# Design review of a minibinder for an AbiEi family antitoxin domain

This site asks a binder to cover exposed aromatic rings while satisfying the charged groups, mostly acidic, that lie among them. It belongs to a type IV toxin-antitoxin system AbiEi family antitoxin domain-containing protein from Microbacterium.

Target sequence: MTFTRADSALRTLRRMARTSELKRLGVTDSELTRAVRSGEVVRPRQGVYALADTQDRIVHAASHGGTVGCCAAGLLYGLWILETPPKCHVWMGTAGTPRSSCEDCHIHWDEGKVAVGAPPPVRNVILQISQCASEDTFFAALESALRQSLLRAGDLTWLVAHLPVAMRWLVAFARADADSGLE

Starting binder, 71 residues: QSPEQKAANRQQLLEILRRLGPPYFGKLRARAGGEASKAEVDAQKAKFFPLIERYAAGEISFSEMRRRFQA

The two are predicted to dock like this:
């Protein structure tokens, strides 16, 4: 299926996409220019477009070449978030380079590659929450991720390897509860 | 995320902490092989449940509750 309008194509792609993805759907450079000038679409950085009604934090994370991380990403997955840190948390994958200084940002680097318009894998989100949110928020997020079957056994092994040793006890707690409910 | 959703999520956490005791203590007893550990399991229950209620009441932090569990 092809599209003349940029906003229509973006609605079929996670509301944010690379120029190459939009061009594969038939969107021209002149349409992209028109859509930005009309206010239908925003351009967070060169080569990336999003619907104009995209949440400011999502647009801001994309402007760094990253994606929203930590608690904000947890909310996108439906995790039980108890308090959201005040800064915008941005995941840059293993080695991404953010824009120069931003007082309202907290940058996370951890294993993986950013996919435009998509949150980090759930295991990365849980790790980020463990570093920057309250411990009760971490445990609630972990429990809800397990109850929703969003973490595989390999993800739990990965998490245990990356979490502080003291927090392994909390993973054992969460596993015990999940085992009783998920037979 | 609304204040109502934050409160609902906190109640989910509290329900889990209050319920988690029985499954966890059952697994702890099984790991002990039944040999030493009724007294250890009972001591953990006696320690664990009051700490959860102090956390729920706002008297201690979650981290303080966890540290006391591990002591």
């Amino acid at each position: 299926m092809t599209f003349t309008r940029a906003d229509s194509a973006l609605r079929t792609l996670r509301r944010m996409a690379r120029t190459s993805e939009l061009k594969r759907l038939g969107v021209t450079d002149s349409e992209l220019t028109r859509a930005v000038r009309s206010g239908e679409v925003v351009r967070p950085r060169q080569g990336v477009y999003a619907l104009a009604d995209t949440q400011d934090r999502i647009v801001h994370a994309a402007s760094h070449g990253g994606t929203v991380g930590c608690c904000a990403a947890g909310l996108l997955y439906g995790l039980w978030i108890l308090e959201t840190p005040p800064k915008c948390h941005v995941w840059m994958g293993t080695a991404g380079t953010p824009r120069s200084s931003c007082e309202d940002c907290h940058i996370h680097w951890d294993e993986g590659k950013v996919a435009v318009g998509a949150p980090p894998p759930v295991r990365n989100v849980i790790l980020q929450i463990s570093q920057c949110a309250s411990e009760d928020t971490f445990f609630a997020a972990l429990e809800s991720a397990l109850r929703q079957s969003l973490l595989r056994a390999g993800d739990l092994t990965w998490l245990v390897a990356h979490l502080p040793v003291a927090m392994r006890w909390l993973v054992a707690f969460a596993r015990a509860d999940a085992d009783s409910g998920l037979e | 995320q609304s204040p109502e959703q934050k409160a609902a999520n906190r109640q989910q956490l509290l329900e889990i902490l209050r319920r988690l005791g029985p499954p966890y203590f059952g697994k702890l007893r099984a790991r002990a092989g039944g040999e030493a550990s009724k007294a250890e399991v009972d001591a953990q229950k006696a320690k664990f449940f009051p700490l959860i209620e102090r956390y729920a009441a706002g008297e201690i932090s979650f981290s303080e509750m966890r540290r006391r569990f591990q002591a």

The binder's first helix runs across target Trp80, Phe139 and Phe173. Its second reaches target Asp136 and Phe173, and its third meets target Glu135, Trp169 and Leu170.

All structures and binding changes here are computed predictions, not measurements. Each candidate is made from the baseline, the best design so far, and compared with it. Mutations always refer to the binder.

1. The predicted verdict on Arg19Ile/Tyr24Lys is greatly reduced binding. In helix 1, binder Tyr24 rests against target Phe173, while Arg19 has no steady partner. Replacing an aromatic contact with a charge may be costly, but the candidate has no reliable bound structure from which to assign blame. The starting design remains the baseline.

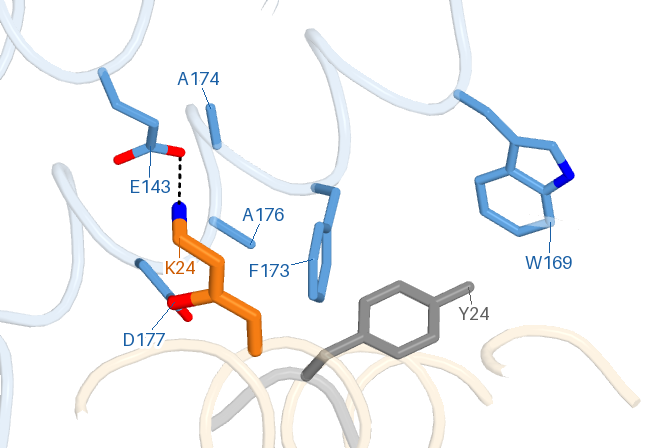
Tyr24Lys near target Trp169, Phe173 and Ala176, with the old side chain gray, the new one orange and target residues blue. Throughout, dashed lines are the polar contacts of just the one model drawn; a bond that most other predictions lack is treated as absent in the text.

2. My prediction is that Gln12Arg/Arg19Phe/Tyr24Phe weakens binding sharply. Binder Gln12 lies against target Trp80 in the baseline, and the new contacts are uncertain. Position 24 keeps its ring and loses only a hydroxyl, so an aromatic residue there is not enough to sustain this combination.

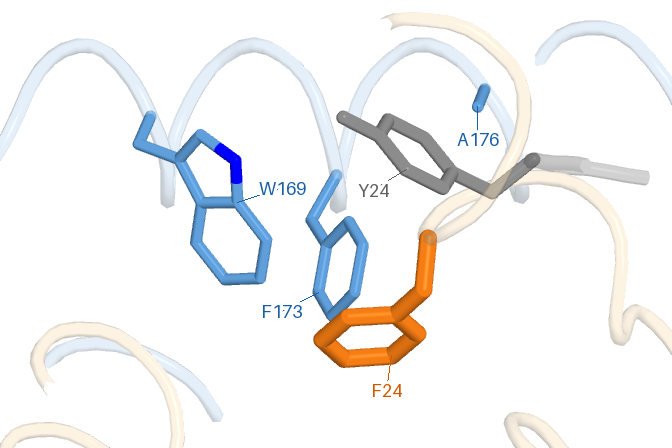
Tyr24Phe, overlaid on the baseline pose, near target Trp169, Phe173 and Ala176.

3. Modelled affinity after Pro23Asn/Lys27Tyr/Arg66Ser is much reduced. Binder Pro23 touches target Ser180, while Lys27 and Arg66 form salt bridges to target Asp179 and Glu135. Serine is also too short to reproduce the packing of Arg66 against target Trp169 and Leu170. These losses could explain why no convincing complex emerges.

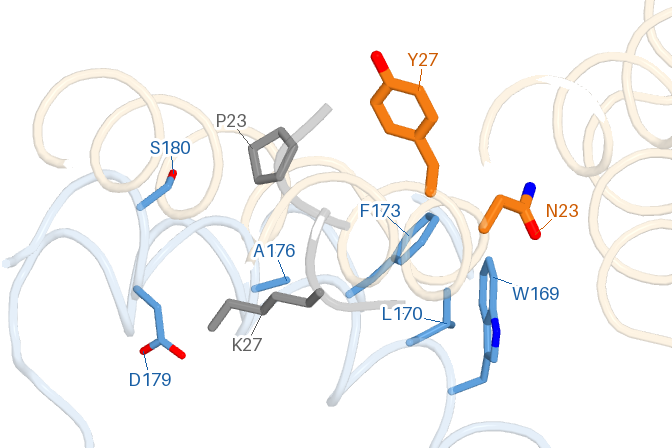
Lys27Tyr and Pro23Asn, overlaid on the baseline pose, near target Ala176, Asp179 and Ser180.

4. The computed interaction between the target and the Arg19Glu/Arg31Ala candidate benefits. Neither helix 1 arginine has a steady target contact, but the new Glu19 forms a salt bridge with target Arg147. Ala31 remains unengaged, so the charge reversal is the likelier cause, though it is not tested alone. Binder Leu20 also gains target Phe139, Tyr24 gains Trp169, and Lys27 hydrogen bonds to the target's Ala176 backbone, while Pro23 leaves Ser180. Both mutations enter the baseline.

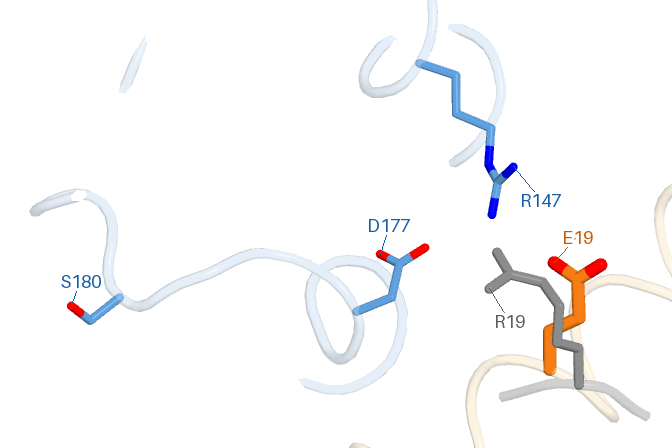
Arg19Glu with target Arg147, Asp177 and Ser180.

5. Binding after Gln1Ser/Leu17Met/Ala36Glu is expected to fall steeply. Binder Gln1, in the terminal loop, touches target Leu75 and hydrogen bonds to the Ile81 backbone. Binder Leu17 sits on target Phe139, and Ala36 in helix 2 has no steady partner. Serine's shorter reach or methionine's flexibility could matter, but the candidate cannot be placed with confidence and is dropped.

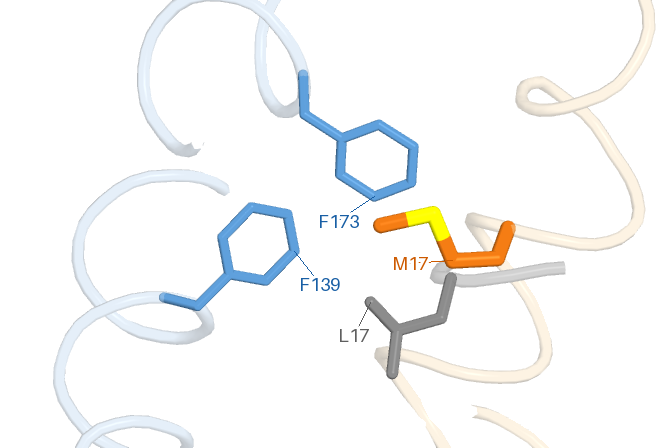
Leu17Met, overlaid on the baseline pose, near target Phe139 and Phe173.

6. With Arg10Ser/Leu13Lys/Leu17Met, the modelled binder appears to hold the target far less tightly. Serine cannot keep the salt bridge from binder Arg10 to target Asp136. Lysine brings a charge to where Leu13 fits against target Asp136, Phe139 and Ala140, and burying it may cost more than the nearby acid repays. No dependable structure is available to confirm this.

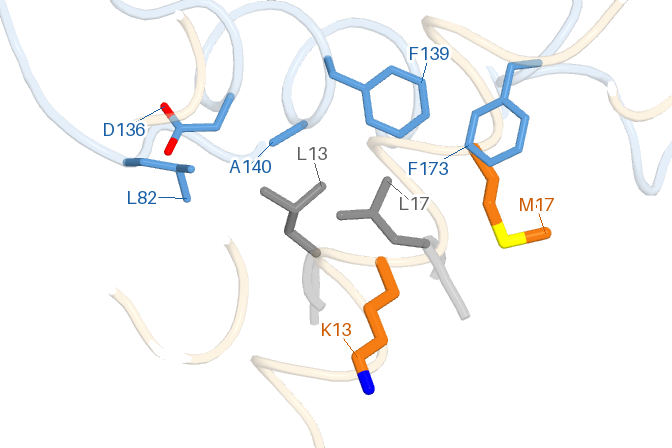
Leu13Lys and Leu17Met, overlaid on the baseline pose, near target Asp136, Phe139 and Ala140.

7. For Gln12Arg/Leu17Met, the computed verdict is much weaker binding. Both helix 1 positions normally touch target rings, Trp80 and Phe139 respectively. Arginine and methionine can each pack against aromatics, so general chemistry does not explain why the binding mode becomes uncertain.

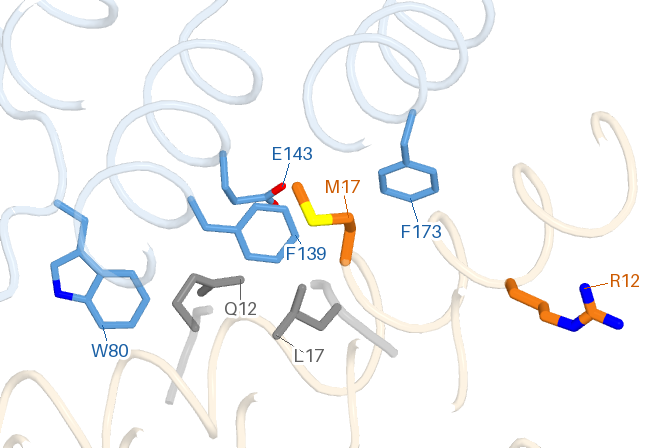
Leu17Met and Gln12Arg with target Trp80, Phe139 and Phe173.

8. I expect Gln1Ser/Leu17Met to weaken binding severely. The baseline contacts with target Leu75, Ile81 and Phe139 give way to an unresolved interface. This is candidate 5 without Ala36Glu, so that mutation is not needed for the loss.

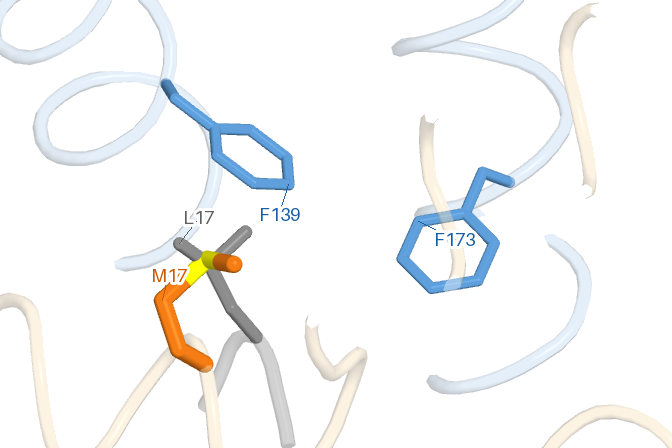
Leu17Met with target Phe139 and Phe173.

9. Predicted affinity after Gln1Ser/Gln12Arg is far lower. Both positions contact the target region around Trp80 and Ile81, and no trustworthy placement results even with binder Leu17 intact. Candidates 7 to 9 cover every pairing of three mutations, so no single one accounts for all the losses. Candidate 4 remains the baseline.

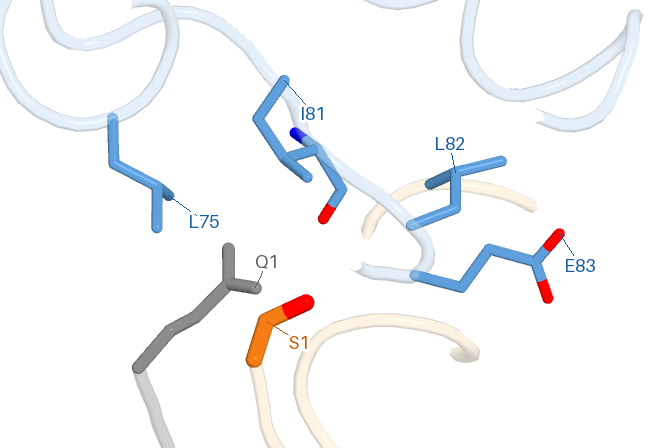
Gln1Ser, overlaid on the baseline pose, near target Leu75, Ile81 and Leu82.

10. The modelled interaction with the Glu19Gln/Arg66Lys candidate suffers badly. In helix 3, Lys66 keeps the salt bridge to target Glu135 and the packing against Trp169 and Leu170, and adds a hydrogen bond to the Ala166 backbone. Neutral Gln19 loses target Arg147, and the contacts of binder Tyr24 with Trp169 and Lys27 with Ala176 also disappear. This points toward the missing charge at position 19, although a cost from lysine cannot be excluded.

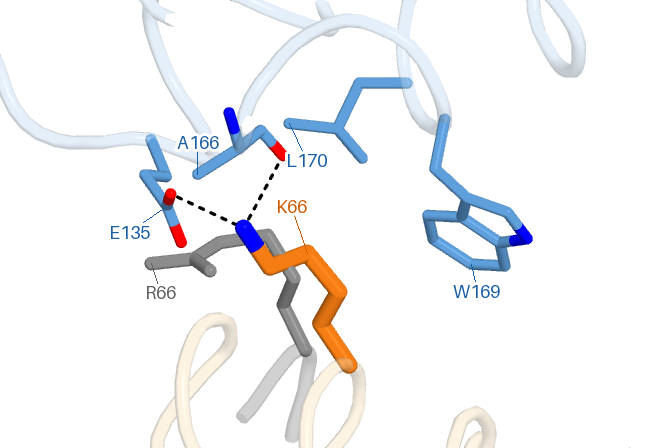
Arg66Lys with target Glu135, Ala166, Trp169 and Leu170.

11. Binding after Gln12Arg/Glu40Arg/Phe48Leu is predicted to improve. In helix 2, Phe48 touches only target Phe173, whereas Leu48 meets both Trp169 and Phe173, perhaps because a smaller, branched side chain fits those rings better. Binder Arg12 keeps the contact with target Trp80, and position 40 has no steady partner before or after. Elsewhere, binder Arg66 gains target Ala166 and Tyr24 loses its packing against Trp169. Credit cannot be divided, but Arg12, present in several rejected candidates, is evidently acceptable in this setting. All three mutations join the baseline.

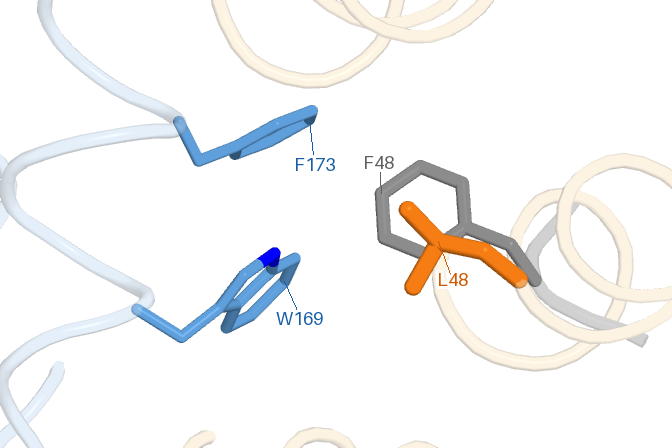
Phe48Leu with target Trp169 and Phe173.

12. With Arg12Ile/Leu17Phe/Phe69Trp, the binder is predicted to bind much less tightly. The original residues lie against target Trp80, Phe139 and Trp169 respectively. Larger rings at positions 17 and 69 may crowd the interface, and beta-branched isoleucine suits a helix less well than arginine. Without a credible complex, both ideas remain conjecture.

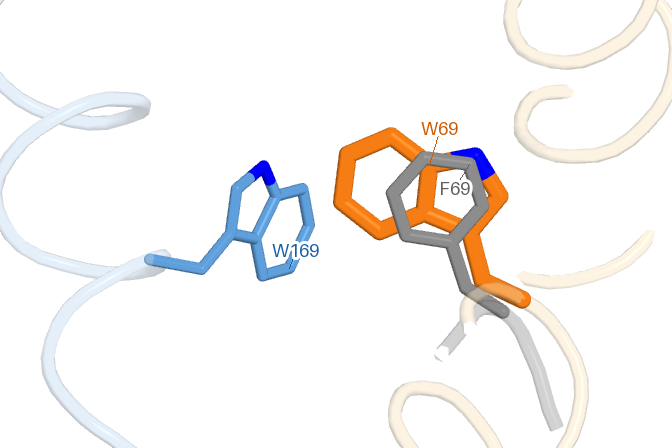
Phe69Trp, overlaid on the baseline pose, beside target Trp169.

13. The verdict on Arg12Phe/Glu19Tyr/Leu20Val is a large drop in computed binding. Tyrosine removes the charge that pairs with target Arg147, and valine probably cannot span target Phe139, Phe173, Ala174 and Asp177 as binder Leu20 does. The new contacts are undetermined, including any between Phe12 and target Trp80.

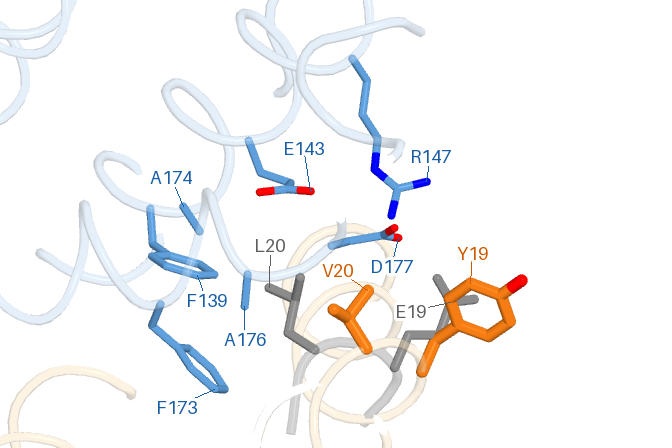
Leu20Val and Glu19Tyr, overlaid on the baseline pose, near target Phe139, Arg147 and Phe173.

14. My expectation is that Leu20Met/Arg66Met weakens binding greatly. Binder Met20 keeps most of leucine's partners but loses target Ala174. Met66 still covers target Trp169 and Leu170, yet gives up Ala166 and the Glu135 salt bridge. Among other shifts, binder Lys6 leaves target Leu82 and Leu48 leaves Trp169, while Ser63 gains a hydrogen bond to Glu135. The lost charge pair is a plausible cause, though it is not isolated.

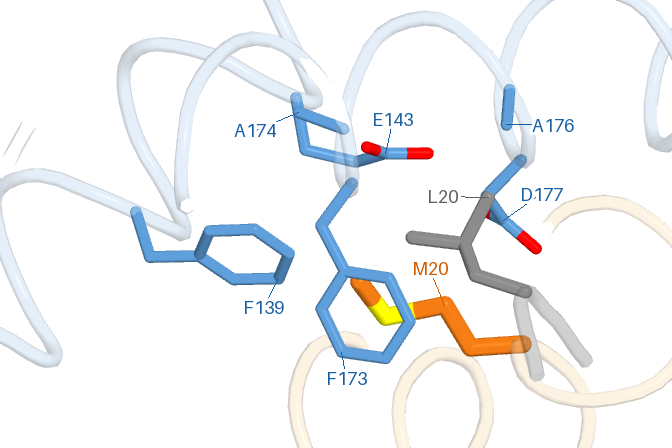
Leu20Met with target Phe139, Phe173, Ala174 and Asp177.

15. Computed affinity after Arg10Ser/Leu17Phe is sharply reduced. Binder Arg10 supplies both packing against target Leu82 and a salt bridge to Asp136, a role serine is unlikely to fill. Phenylalanine may also be too bulky for leucine's place on target Phe139. The candidate finds no well-defined position on the target.

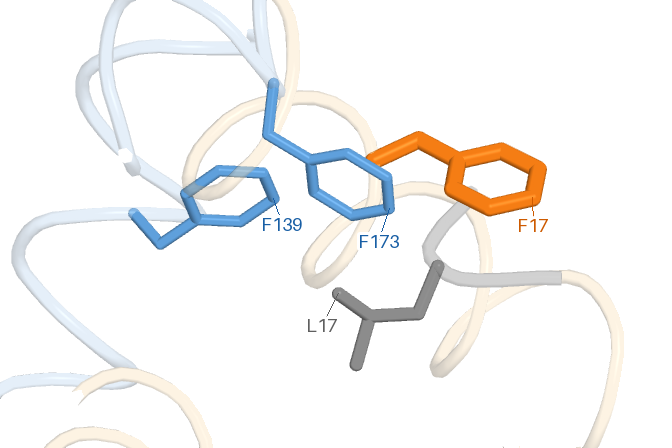
Leu17Phe, overlaid on the baseline pose, near target Phe139 and Phe173.

16. Binding after Arg12Gln/Pro23Tyr is modelled as far weaker. Glutamine at position 12 contacts target Trp80 in earlier baselines, which casts more suspicion on Pro23Tyr. Binder Pro23 touches target Ala176, and tyrosine could crowd that spot or alter the shape of helix 1. The bound arrangement is too uncertain to tell, and the baseline stands.

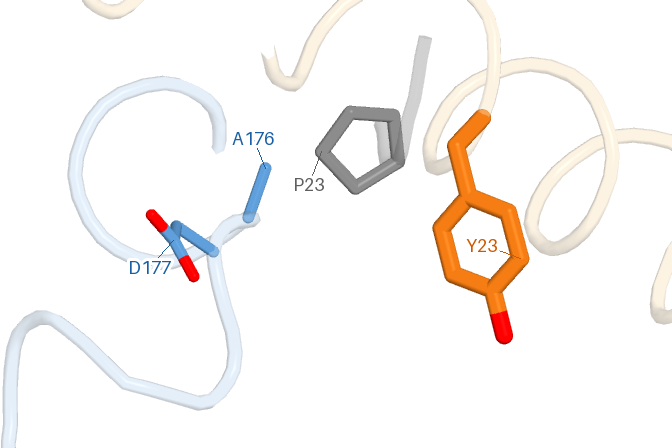
Pro23Tyr, overlaid on the baseline pose, near target Ala176 and Asp177.

The best design is candidate 11, which carries Gln12Arg/Arg19Glu/Arg31Ala/Glu40Arg/Phe48Leu. Its interface is confidently modelled, and it is predicted to bind far better than the start.

Final sequence: QSPEQKAANRQRLLEILRELGPPYFGKLRAAAGGEASKARVDAQKAKLFPLIERYAAGEISFSEMRRRFQA

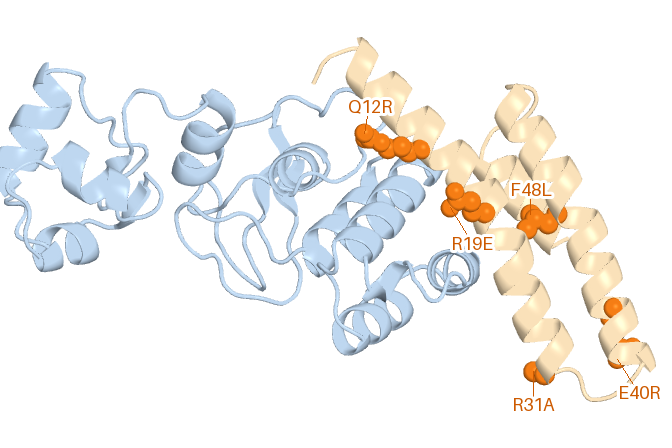
The whole final complex, with the target pale blue, the binder pale orange and side chains that differ from the start as orange spheres.

The predictions favor a closely fitted hydrophobic center. Binder leucines at 13, 17 and 20 cover target Phe139, and those at 20 and 48 cover Phe173, with Leu48 also reaching Trp169. Binder Tyr24 lies against target Phe173 and hydrogen bonds to Trp169, while Phe62 and Phe69 add aromatic packing from helix 3.

Around that center, they favor complementary charges: an acid at binder position 19 for target Arg147, and arginines at 10 and 66 for target Asp136 and Glu135. Long polar side chains at binder positions 1 and 12 serve the target's Trp80 and Ile81 loop, and compact Pro23 sits by target Ala176.

The combinations to avoid, on these predictions, remove those salt bridges, put lysine into the hydrophobic contacts, replace Leu17 or Leu20, or add larger rings at positions 23 or 69. Every candidate changes several residues at once, so each preference for a single position remains an inference.